# Side-chain edits in a minibinder against a Chloroflexota hydrolase domain

The target was an AB hydrolase-1 domain-containing protein from a Chloroflexota bacterium, possibly represented here by just one domain.

Target sequence: MGLLVGVSYLKDTGHQPVVVVGHSFGGAVVIAAGANSDHIKGVVALSPQTYGAGMVGQVAPRKLLVVHGKADTRLAFACGQQIYDMANEPKQLVLYEGAEHRLEECRDELEELLGNWIPETLSGEI

Starting 70-residue minibinder: MERMYFKLGGGISEVERSPGDAEFLAKVRVKNRETLRKLLKLAIDDDYVLALPKEKDGRQDAFIFRPKER

Predicted complex (target, then binder):
């Protein structure tokens, strides 16, 4: 079941625009969806892998937020950095010191970040 | 799927299961930070994907999609 099909369903039922959020492999999934749907206004990629995310430059002008833990031993934070570097503005990179792949060490900070970022993105004209 | 509903249902009274023909698994009202925390646990710990539409009538919802299979 593809995310793009699901986003199209949300459009058809009046739930638009959307911000999409995914972690790890799901991070690449949401980047790919964001590059291919005008319904998506923002993409949040948490600890994303680079494989399958090569189209990230096409996410713009939609907003991109990349989050990665600097202590991630499963997917080095260079993956998140590389994705950010390949993206076009508007984009944001947040690296959490001491956080591993599942970002457990920074969950409070992450909640606050997303609690602000998502409404701001959805309320913007672009 | 049953693990998703279990994690959400115990402390969240505003989970709405999708109809059998819908493209999402559940719709959850994001009432507060605790709800967001549980949604992030689903995305991070269980690899679900979230879609959060623009607020509608003062209501913020989150739609939960099945993780992509490998």

The target site centred on a strand (V18 to V21, with H23), flanked by nonpolar helical surfaces around L3, Y9 and L10 on one side and L110, L114 and I118 on the other. Target R102, E104, R107 and E111 formed a charged rim. The binder paired its second strand with the target strand and laid its second helix toward the rim. All structures and effects on binding were computed, not measured.

## The central strand and its flanks

Trial 1 combined F24K, L40K, D45S and F63E. This variant was predicted to bind far worse and was dropped. Binder F24 had rested against target Y9, L40 against L110, E111 and L114, and F63 against L10 and H15, while D45 formed salt bridges with R102 and R107. The variant could not be placed reliably on the target. Charges on largely nonpolar patches were a plausible cause, but no edit could be singled out.

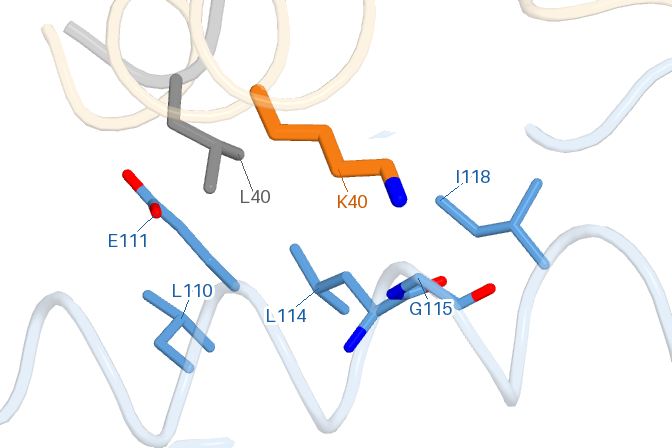
L40K near target L110, E111 and L114, with the old side chain gray, the new one orange and target residues blue. Each close-up shows one of several predicted models, with close polar atoms joined by dashes; only those that persist from model to model count as bonds in the text.

Trial 2 made P53R in the binder's second strand. Relative to the starting design, it strengthened the predicted association and was carried forward. Proline had touched target H15, whereas arginine lay along Q16 and V18 and hydrogen-bonded to the backbone of L10. Binder A51 also gained target V18, and Q60 gained L122. Arginine's reach and polar tip may have outweighed the losses, which included binder K54's backbone bond to target P17.

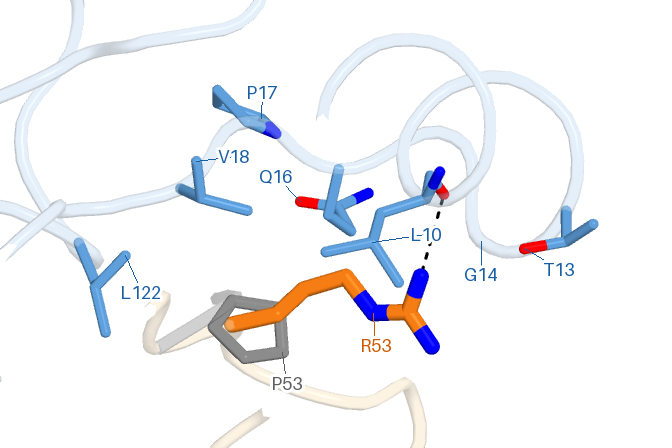
P53R beside target L10, Q16 and V18.

Trial 3 combined R33K, D45Y, K54R and P67G, which together seemed not to matter for predicted binding. Binder residue 33 moved its salt bridge from target E111 to E112, and Y45 replaced aspartate's salt bridges with packing against R102 and a hydrogen bond to E104. Binder R54 lost the bond to target S123, and G67 only grazed F25. Gains and losses may have cancelled.

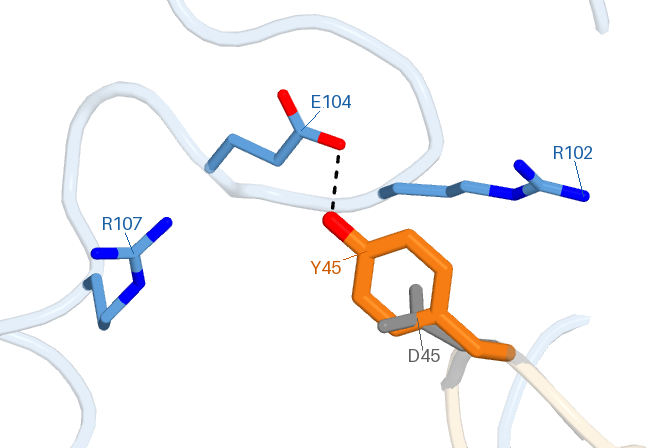
D45Y among target R102, E104 and R107.

In trial 4, the binder bearing G20A was predicted to perform like the best design so far. Neither residue at this loop position made lasting contact with the target.

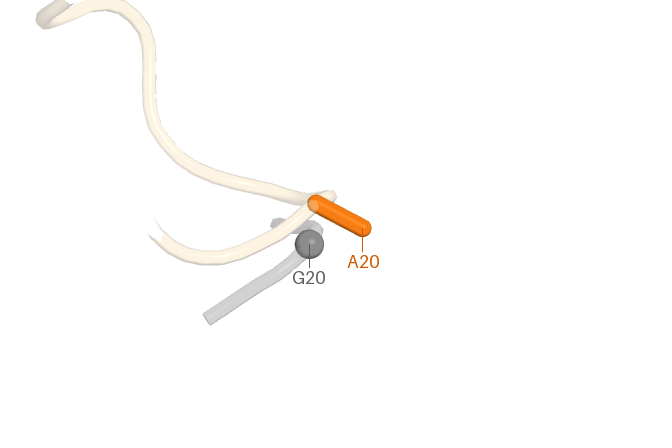
G20A, with no target residue near enough to be drawn.

For L52F in trial 5, predicted binding was flat. The binder's second strand kept its backbone bond to target V19 and its contact with I118. The ring added target V21, but binder L50 lost its side-chain contact there, suggesting that packing was merely redistributed.

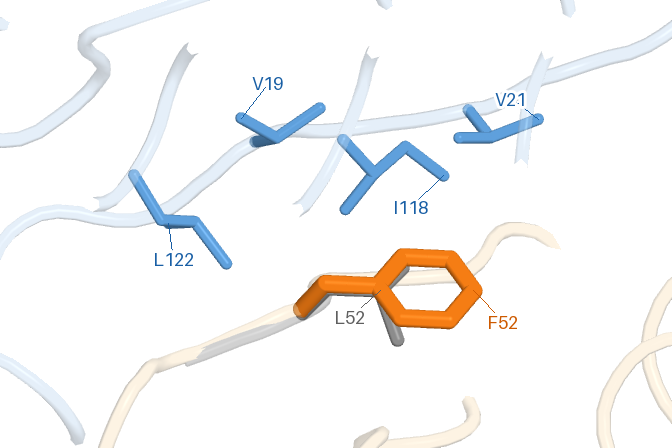
L52F beside target V19, V21 and I118.

## The front loop and second helix

Trial 6 made F24I, a variant with no predicted gain or loss. Isoleucine met target Y9 and L10 as phenylalanine had, so this loop position apparently did not require a ring.

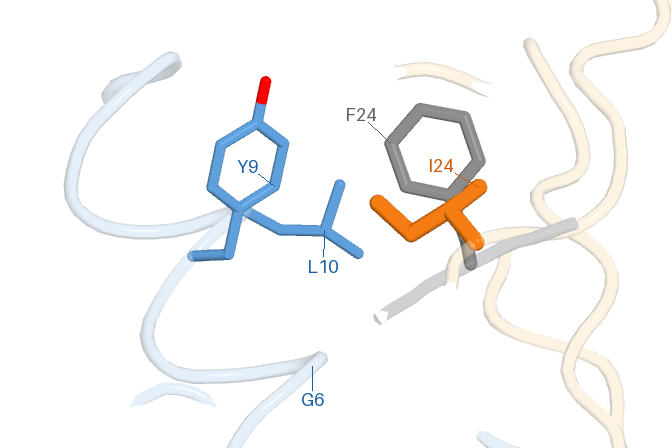
F24I against target Y9 and L10.

In trial 7, D21P did not alter the predicted association. Aspartate had only brushed target Y9, and proline settled against V5 and Y9. Binder E23 meanwhile left target V5 and G6, perhaps offsetting the addition.

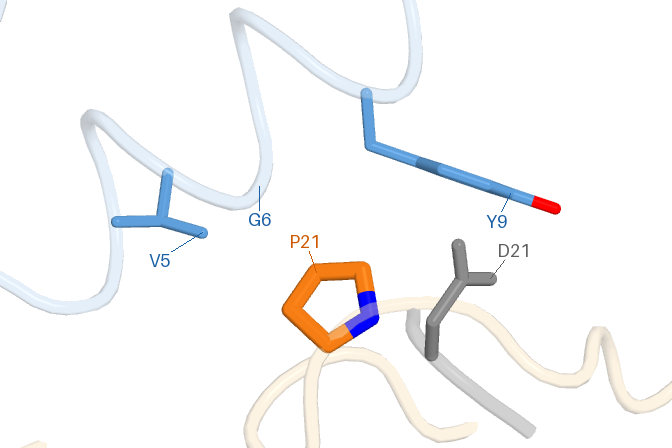
D21P near target V5 and Y9, with the old binder overlaid on the new pose.

L40M, in trial 8, appeared to make no difference to modelled binding. In the binder's second helix, leucine had spanned target L110, E111 and L114, while methionine retained only L114. The contacts did not explain why this loss was tolerated.

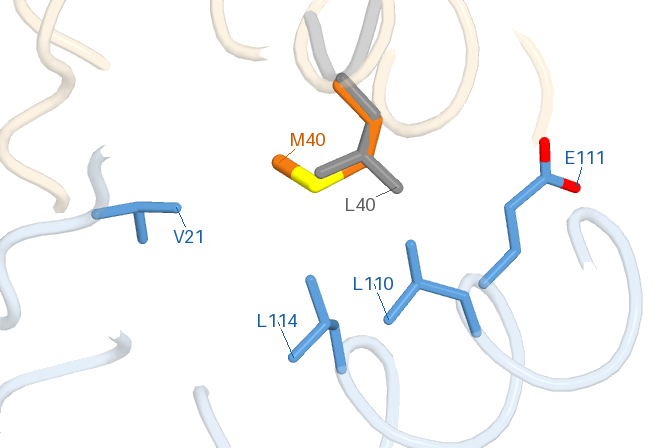
L40M facing target L110, E111 and L114.

Trial 9 combined A51V, L52F, R53M and F63L, and this binder was expected to match the best design so far. Binder V51 stayed on target V18, L63 stayed on L10, and F52 again added V21. Binder M53 gave up arginine's hydrogen bond but nestled against target L10 and H15, so that bond was apparently dispensable in this combination.

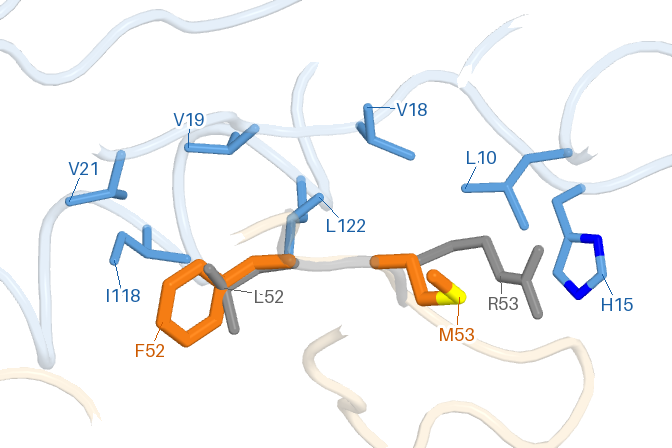
L52F and R53M near target L10, H15, V19, V21 and I118.

With D21A in trial 10, computed binding stayed level. Alanine lost only a marginal contact with target Y9, which fitted a peripheral role for this position.

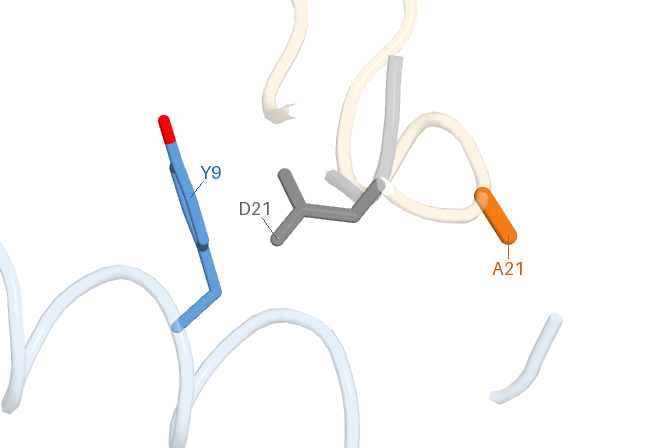
D21A near target Y9.

The E23S variant of trial 11 was predicted to bind neither better nor worse. Glutamate had lain against target V5 and G6, and the shorter serine hydrogen-bonded to the G6 backbone instead, apparently an even trade.

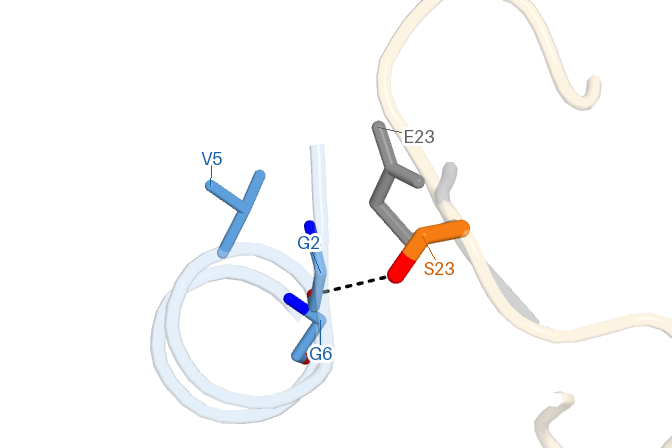
E23S beside target V5 and G6.

In trial 12, L36I, I44T, R53Q and K54E together weakened the predicted association and were discarded. Binder residue 36 remained marginal. Isoleucine at 44 had sat among target H23, L46, R102 and R107; threonine kept H23 and hydrogen-bonded to R107 but lost the other packing. Binder Q53 traded the bond to target L10 for one to the Q16 backbone, and E54 lost the bond to S123. A smaller, polar residue in the pocket at 44 was a plausible cause, though it was not isolated.

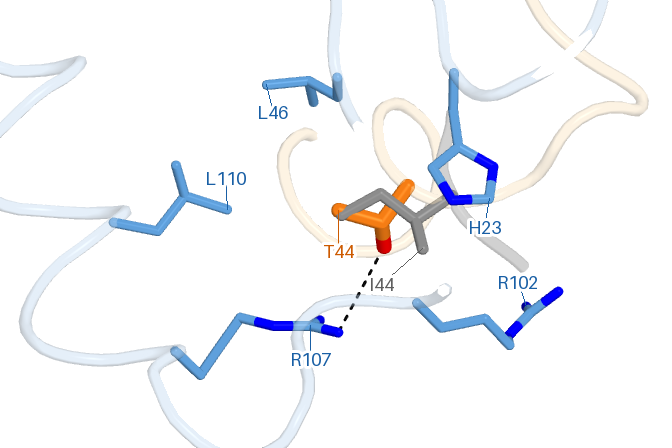
I44T among target H23, L46, R102 and R107.

I44L, in trial 13, seemed to leave predicted binding unchanged. Leucine kept the backbone bond to target H23 and packing with H23, L46 and R107, while exchanging R102 for L103. The pocket appeared to accept either aliphatic shape.

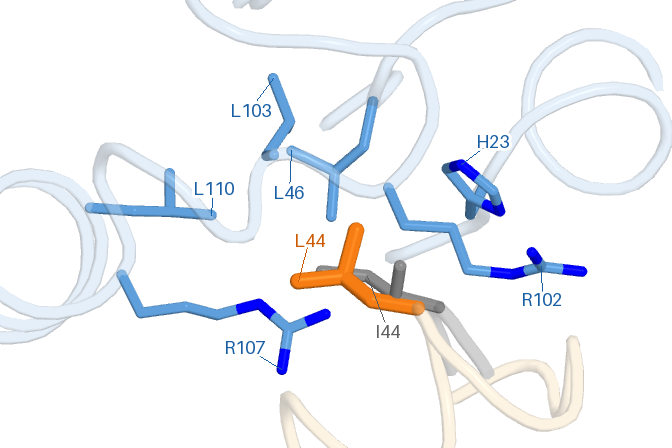
I44L among target H23, L46, L103 and R107.

## The sheet and surrounding loops

Trial 14 combined V49F, L50V, F65L and E69A, and the resulting binder was predicted to perform on a par with the best design so far. Binder F49 added target G26 and V29 to L3 and V30, while V50 kept only its backbone bond to V21. Binder L65 scarcely reached target L3, and A69 lost a faint contact with F25. One enlarged side chain may have balanced the trimmed ones.

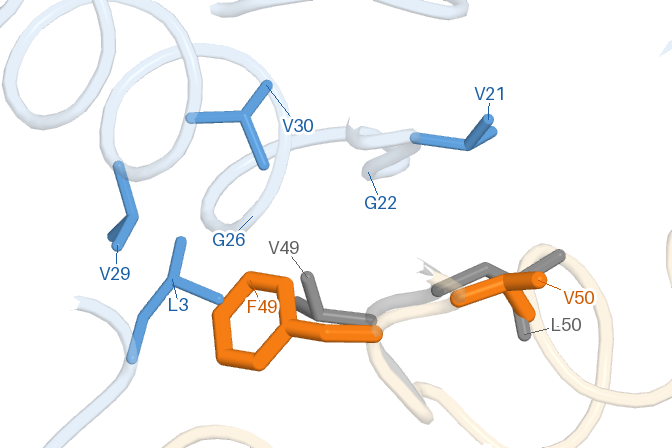
V49F and L50V near target L3, V21, V29 and V30.

For K68F in trial 15, expected binding held steady. This residue in the binder's tail moved from target G2 onto F25 and V29. The chemistry was well matched, and the contacts did not explain the lack of gain.

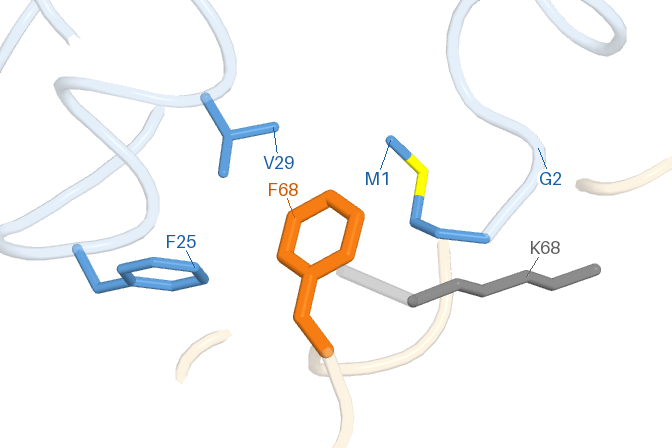
K68F beside target G2, F25 and V29.

Trial 16 made A22I, a variant with no computed advantage or penalty. Isoleucine added target V5 to alanine's contact with Y9, but binder E23 and F24 lost contacts on that helix, again suggesting redistribution within the loop.

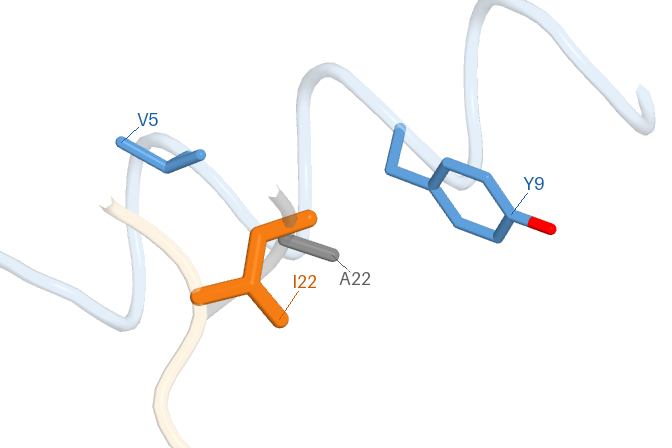
A22I near target V5 and Y9, with the old binder overlaid on the new pose.

In trial 17, F65T left the predicted association about the same. In the binder's third strand, phenylalanine had covered target L3 and G6, whereas threonine only grazed L3. Binder F24 shifted onto target G6, which may have compensated.

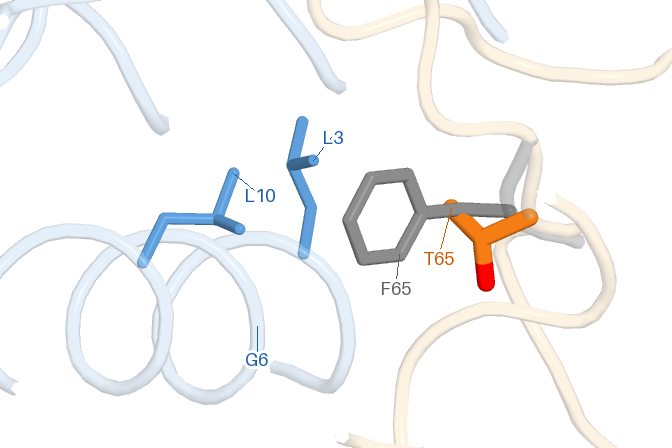
F65T near target L3, G6 and L10.

Trial 18 combined L40I, L52F, F63Y and K68P, which together appeared to help predicted binding and were carried forward. Binder I40 retained target L110, E111 and L114, Y63 retained L10, and F52 added V21. Binder P68 moved from target G2 to F25 and V29, and I44 gained L103. Broader nonpolar coverage may have helped, but no edit could take the credit: L52F alone had been neutral, as had K68F, which reached the same target residues as proline.

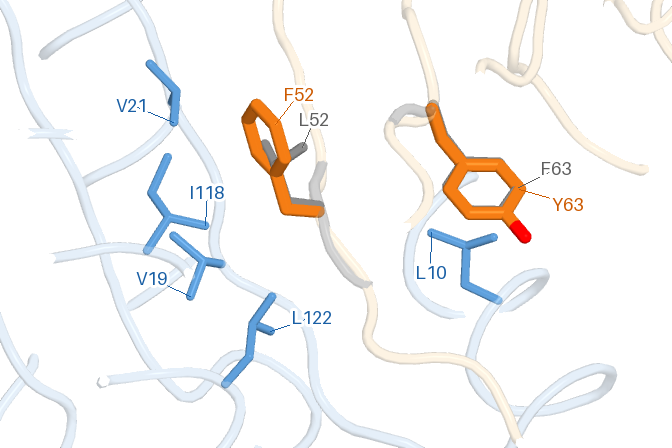
L52F and F63Y near target L10, V19, V21 and I118.

## What the target wants from a binder

The best design overall came from trial 18 and carried L40I, L52F, P53R, F63Y and K68P. It was predicted to bind better than the starting design, with a confidently modelled interface.

Final sequence: MERMYFKLGGGISEVERSPGDAEFLAKVRVKNRETLRKLIKLAIDDDYVLAFRKEKDGRQDAYIFRPPER

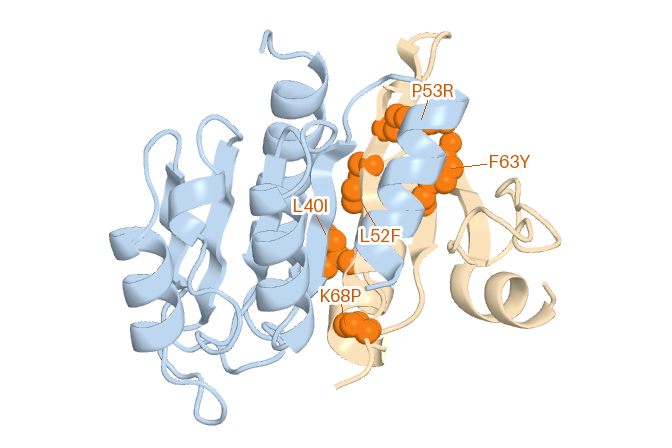
The final complex, with the target pale blue, the binder pale orange and side chains that differ from the start as orange spheres.

The predictions favored backbone pairing of binder residues 50 and 52 with target V21 and V19, surrounded by nonpolar packing. That meant an aliphatic residue at binder 40 for target L110 and L114, isoleucine or leucine at 44 for the H23 and L46 pocket, leucine or phenylalanine at 52 for I118, and a sizeable uncharged residue at 63 for L10. Arginine at binder 53, reaching the target L10 backbone, was the only edit that improved predicted binding on its own.

Binder D45 complemented target R102 and R107, although its salt bridges seemed replaceable. Binder positions 20 to 24, 65 and 68 tolerated the single edits tried, and extra loop contacts alone brought no predicted gain. The predictions argued against charges at binder 24, 40 and 63 and against a small polar residue at 44, though both cautions rested on combined edits.